Q: The target is an ArsR family transcriptional regulator from Mycobacteriales: MSGREELLDLADRWAGLFKLLGDPTRLRLLAVMHHRAPGTATVTDLAEATGVRVATASAALRAMEAAGVVSGERVGREVRYTLDNSRIHDVLHHVGFSHDSYSHESLD

The starting design is an 85-residue minibinder: SQEEIRSIQYVIRKLQELREIAQKFLRLAQEQLAKDEREAGEDPTEEDKAFMAFLKEQIKDAKGAISFLSAAIAFVKANLAVAKS

In silico complex, binder last:
């Protein structure tokens, strides 16, 4: 396989993940979602928790939904987002994004 | 516990593997960009420009991912040291 062919193969498989991991705004949004119960975080909640503008959070969430990282569910006039990617979930878990945003603790 | 230590070691290994993939991708993208810049010279086609722009974007993303993964690995290694103490 030529260097160009290998590069394009890796891009097809990995470029989306690398873009995500290099984007602090997306990582912060995912970290907040990781700590929330599934289906509970609105765009406004996530913007407030991460300190970014609502428009910035909305654009990032739509991009991540298109990439299969989060899923949005319409509830009335709002869209609520859930982290829906096991690989990203596992990374966030192991780098220490824990249960700070719950009222409950699930400690062993 | 030994189960906790093994779990942490597994995570470190997986993060390192992902970083190795990102580093390889970065190297290939940088090499391809350098080659394409040399071959295009002063008169690149629109297709050349688009592909070189794509490569520049991939290089930026890979560098960011490597930086994040390096920090993540260092953090998890610190947790391993605590778990072993």

Where do the two meet?

A: The binder's two helices lie against a mostly helical site. The target offers nonpolar side chains there, including L7, L10, W14, L17, F18, L21 and V95, along with the charged or polar R4, E6, K19 and H94. Every structure and effect described here comes from computational prediction, not measurement.

Q: The first step is L18→K + I21→K + L28→V. What happens?

A: All three are on binder helix 1, where L18 rests against the target's W14 and L17, I21 against its W14, and L28 against its E6 and L7. The variant ranks far lower, so the start remains the current lead. It cannot be placed reliably on the target. Burying lysine charges against nonpolar residues is a likely cause, though the changes are not separated.

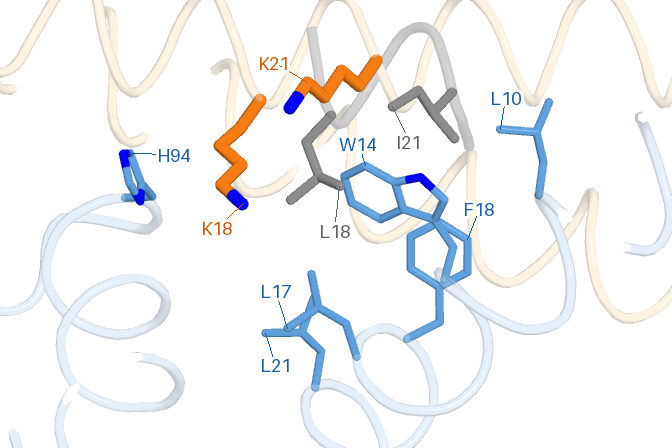
L18→K + I21→K near target W14, L17 and F18, with old side chains gray, new ones orange and target residues blue. Each close-up shows one of several predicted models, with close polar atoms joined by dashes; the discussion ignores those that don't recur across predictions.

Q: What about V76→R?

A: V76, on helix 2, only grazes target H94 and V95. Predicted affinity rises, and this becomes the current lead. The arginine hydrogen-bonds to the backbone of target H94, probably because its long side chain brings a donor within reach. Binder L15, L18 and F68 also gain contacts with target H94, V91 and V95, respectively.

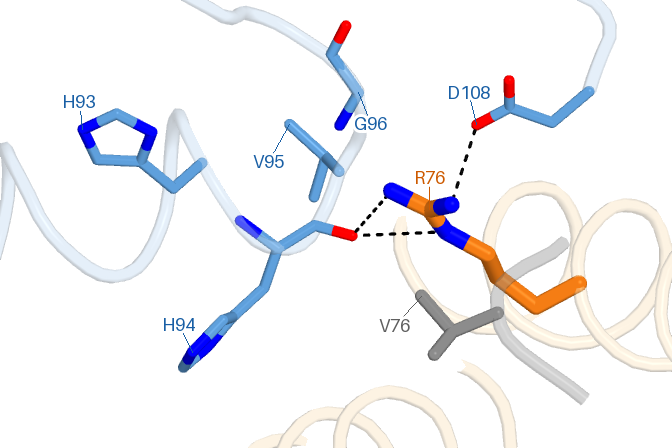
V76→R beside target H93, H94, V95 and G96.

Q: With R76 carried forward, how does D48→E fare?

A: D48, on helix 2, has no lasting contact with the target. The ranking is essentially unchanged, so the current lead stays. Glutamate finds no partner either, and keeping the same charge away from the interface presumably alters little.

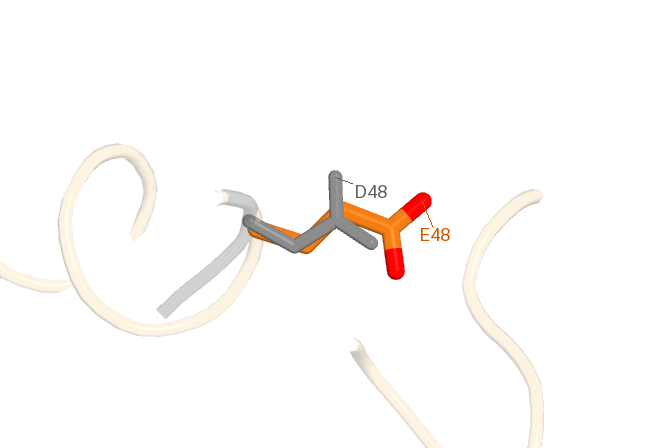
D48→E, with no target residue near enough to be drawn.

Q: And D61→F?

A: On helix 2, D61 touches target F18 and K19 and forms a salt bridge with the lysine. The change is predicted to be harmless but is not kept. Phenylalanine touches both residues, while the salt bridges to K19 from binder positions 61 and 57 disappear. Either those bridges add little or the ring's packing makes up for them.

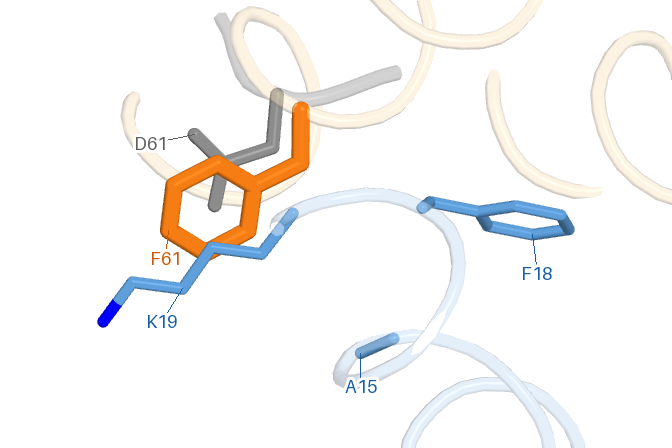
D61→F with target A15, F18 and K19.

Q: What does I21→N do?

A: Binder I21 lies against target W14. Predicted affinity holds about level, and the current lead keeps isoleucine. Asparagine still meets W14, which suggests that this contact does not require a strictly nonpolar side chain.

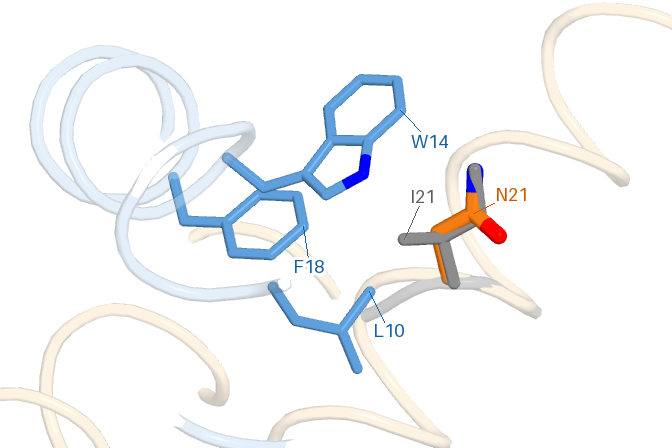
I21→N near target L10, W14 and F18.

Q: How about G64→Y?

A: G64, on helix 2, makes only glancing contact with target L21 and G22. The variant ranks alongside the current lead and is set aside. Despite its size, tyrosine merely brushes G22, so the added bulk seems to find little to grip.

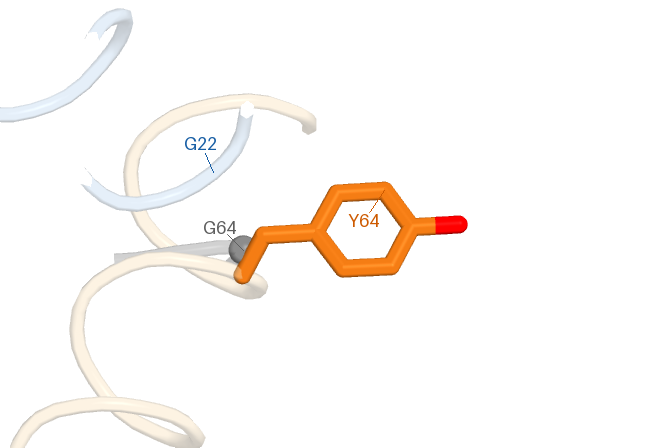
G64→Y beside target G22.

Q: What comes of L18→A + A22→G + Q58→T?

A: On helix 1, L18 contacts target W14, L17 and V91, and A22 contacts target F18. On helix 2, Q58 skims target A15. This step underperforms badly in silico and is dropped. A18 and T58 hold no steady contact, and G22 hardly reaches F18. Binder V11, L15 and R76 also lose interactions with target H94. Smaller side chains probably leave a gap, and glycine may loosen the helix, but no single change can be blamed.

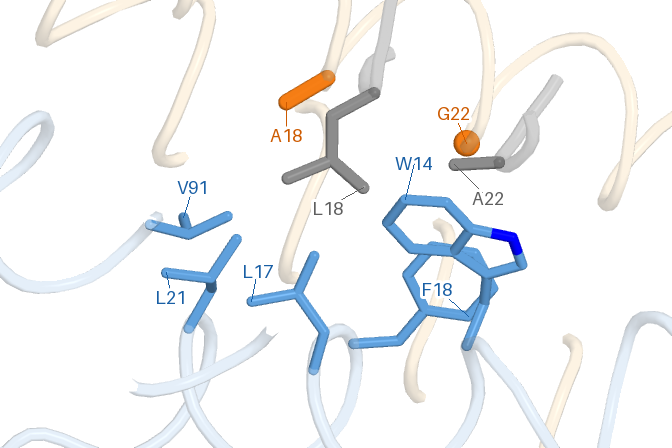
L18→A + A22→G with target W14, L17, F18 and V91.

Q: And the step with K14→H + A22→F + A65→M?

A: K14, on helix 1, touches target H94. Binder A22 touches target F18, and A65, on helix 2, touches target F18 and L21. Predicted affinity falls steeply, and the current lead stands. No dependable arrangement of the complex emerges. Enlarging both alanines that face F18 may overcrowd the interface, although the histidine could contribute too.

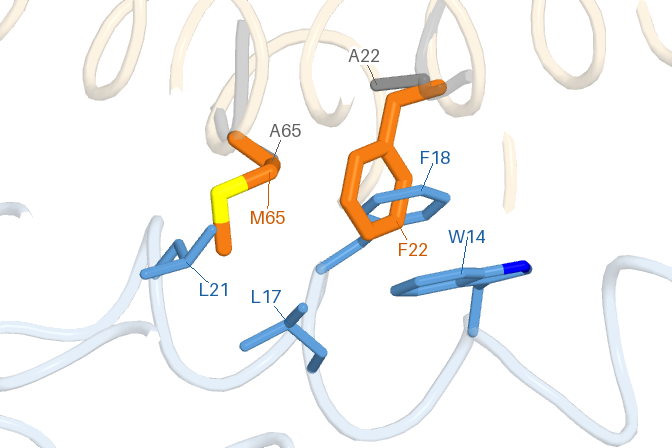
A65→M + A22→F, laid onto the earlier design's pose, near target W14, L17, F18 and L21.

Q: What happens with Y10→E + V11→S + F25→Y?

A: These are on helix 1. Y10 grazes target H94, V11 rests against it, and F25 sits among target L7, L10, A11 and F18. The variant outperforms the current lead in silico and replaces it.

E10 has no steady target contact, S11 hydrogen-bonds to H94 while still touching it, and Y25 keeps the old ring's partners. Binder L15 and R76 gain contact with target V95, and binder I21 with target F18, while binder L18 loses target V91. A small hydroxyl side chain plausibly suits the polar histidine ring, but the gain belongs to the three changes together.

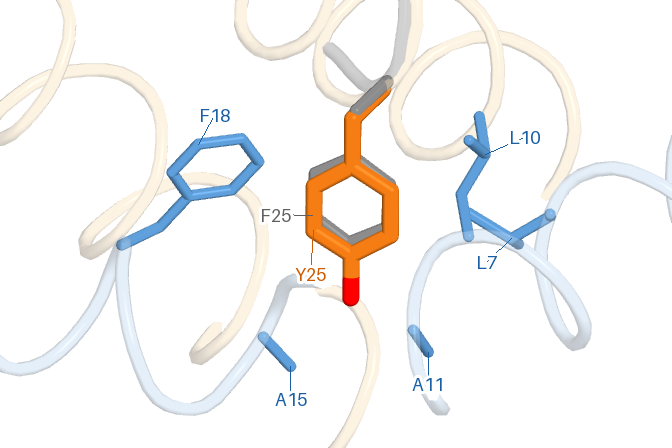
F25→Y among target L7, L10, A11 and F18.

Q: Building on that design, what does L18→Q do?

A: Binder L18 now nestles against target W14, L17 and F18. The change is predicted to be harmful, so leucine stays. Glutamine retains only the W14 contact. Its polar amide seems a poor match for this nonpolar patch, and here the effect of position 18 is isolated.

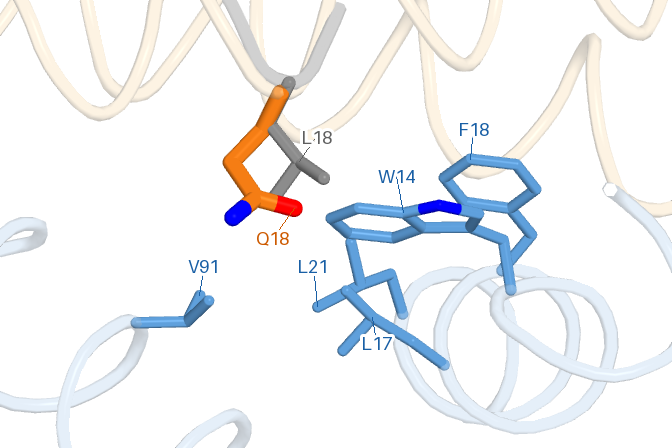
L18→Q facing target W14, L17 and F18.

Q: How does K14→D + L18→S + I21→H compare?

A: Binder K14 touches target H94, L18 fills that same patch, and I21 meets target W14 and F18. The combination ranks far below the current lead and is discarded. D14 adds a hydrogen bond to H94, but S18 only brushes F18, and H21 keeps just W14. Binder D61 gains contact with target F18, while binder K24 loses its packing against target E6. Lost nonpolar contact at position 18 is a likely contributor, consistent with the glutamine result, though the other changes may share the cost.

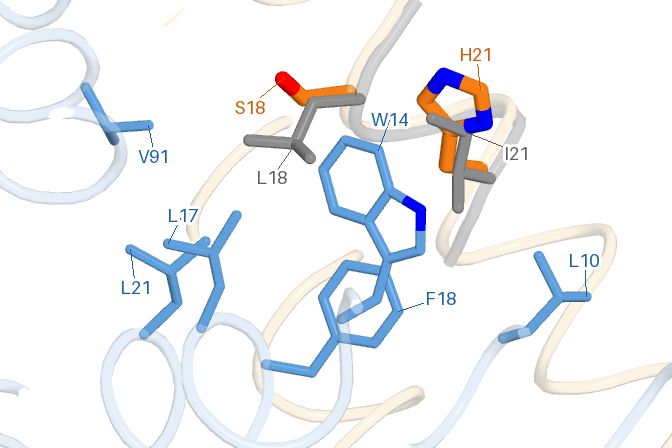
L18→S + I21→H near target W14, L17 and F18.

Q: What about A22→L?

A: Binder A22 sits against target F18. Predicted affinity hardly moves, and the change is not adopted. Leucine keeps the F18 contact, while binder I21 loses its own. There is apparently room for more than alanine, so the earlier step containing A22→F does not show that this position must be small.

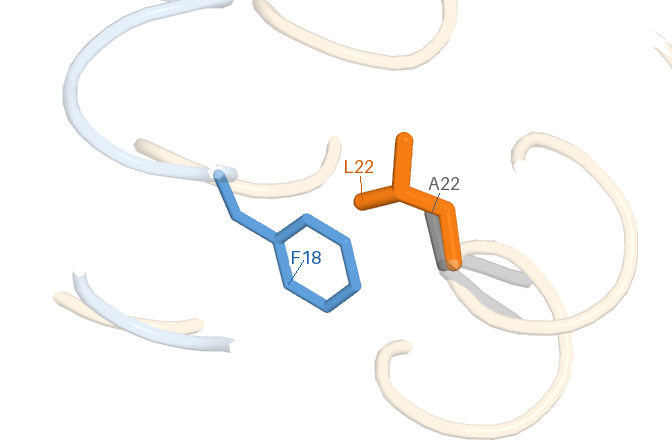
A22→L beside target F18.

Q: And L28→F?

A: Binder L28 contacts target E6 and L7. The two designs perform about equally in silico, leaving the current lead in place. Phenylalanine keeps those partners and also reaches target G3 and L10. The contacts do not explain why the wider footprint brings no gain.

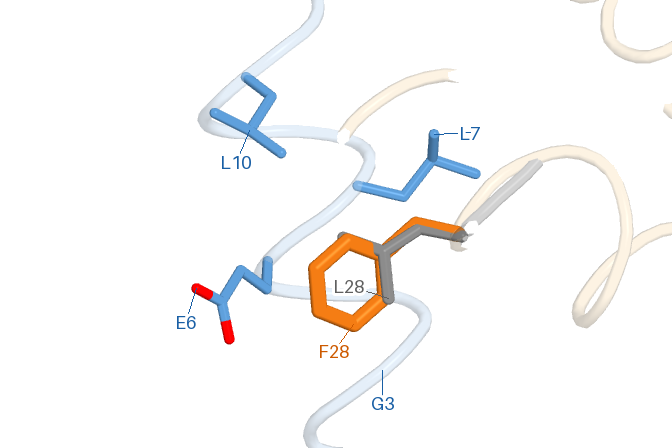
L28→F with target G3, E6, L7 and L10.

Q: What is the effect of F68→H?

A: F68, on helix 2, lies against target L21, L27 and V95. The variant ranks lower, so phenylalanine is retained. Histidine hydrogen-bonds to the backbone of L21 and still touches L27, but loses V95. Binder I21 also loses target F18, and binder R76 its contact with V95. The hydrogen bond probably cannot repay the nonpolar packing given up by a smaller, more polar ring.

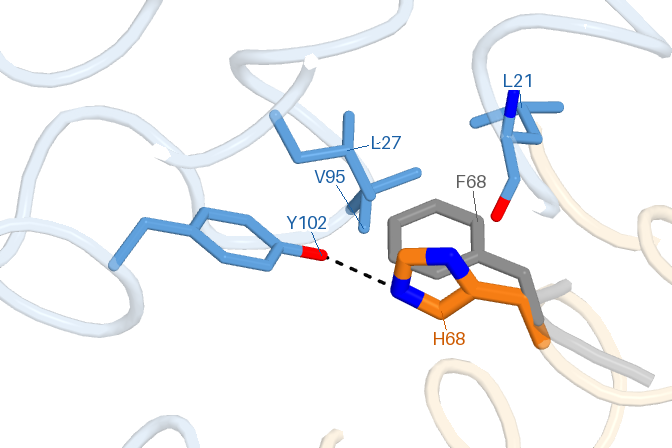
F68→H near target L21, L27, V95 and Y102.

Q: How does F51→E fare?

A: F51, on helix 2, leans on target R4 and L8. The change is predicted to be harmless, though it is not carried forward. Glutamate makes no lasting target contact, even with R4, while binder Y25 picks up target A15. The ring at position 51 seems to contribute little.

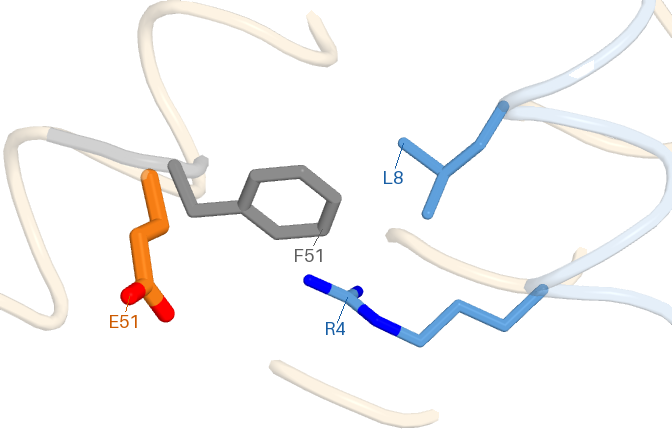
F51→E beside target R4 and L8.

Q: What does Q58→N do?

A: Binder Q58 only skims target A15. The ranking stays about the same, as does the choice of current lead. Asparagine grazes target A11 instead, apparently trading one marginal contact for another.

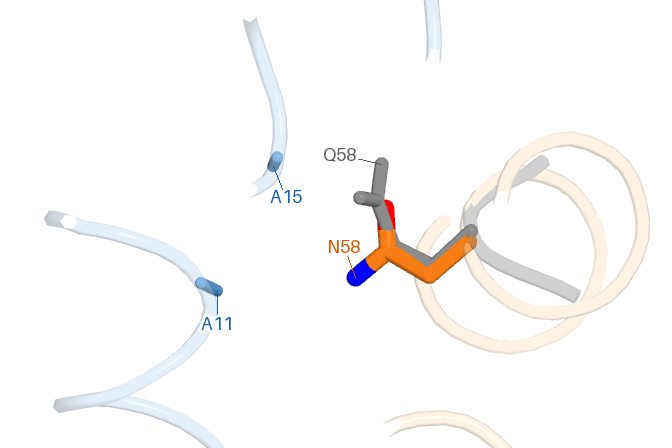
Q58→N near target A11 and A15.

Q: Which design ranks highest overall?

A: The one carrying Y10→E + V11→S + F25→Y + V76→R. It ranks far above the start, and its interface is predicted with confidence. Its sequence is: SQEEIRSIQESIRKLQELREIAQKYLRLAQEQLAKDEREAGEDPTEEDKAFMAFLKEQIKDAKGAISFLSAAIAFRKANLAVAKS

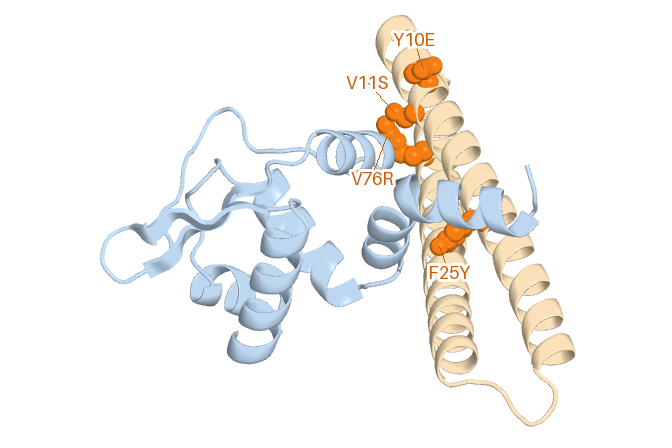
The whole final complex, with the target pale blue, the binder pale orange and side chains that differ from the start as orange spheres.

Q: So what does this target want from a binder?

A: The predictions favor nonpolar side chains at two binder positions above all: leucine at 18, against target W14, L17 and F18, and phenylalanine at 68, against target L21, L27 and V95. They also favor arginine at 76, which reaches the backbone of target H94. Serine at 11, hydrogen-bonded to that histidine, and tyrosine at 25, among nonpolar target residues, are favored as a set with glutamate at 10.

Binder positions 21, 22, 28, 48, 51, 58, 61 and 64 each tolerate the single change tried, without a predicted gain. The predictions argue against polar replacements at 18 or 68, even when one adds a hydrogen bond. On the less direct evidence of combined changes, they also discourage placing lysines against target W14, shrinking binder positions 18 and 22 together, or enlarging 22 and 65 together around the target's F18.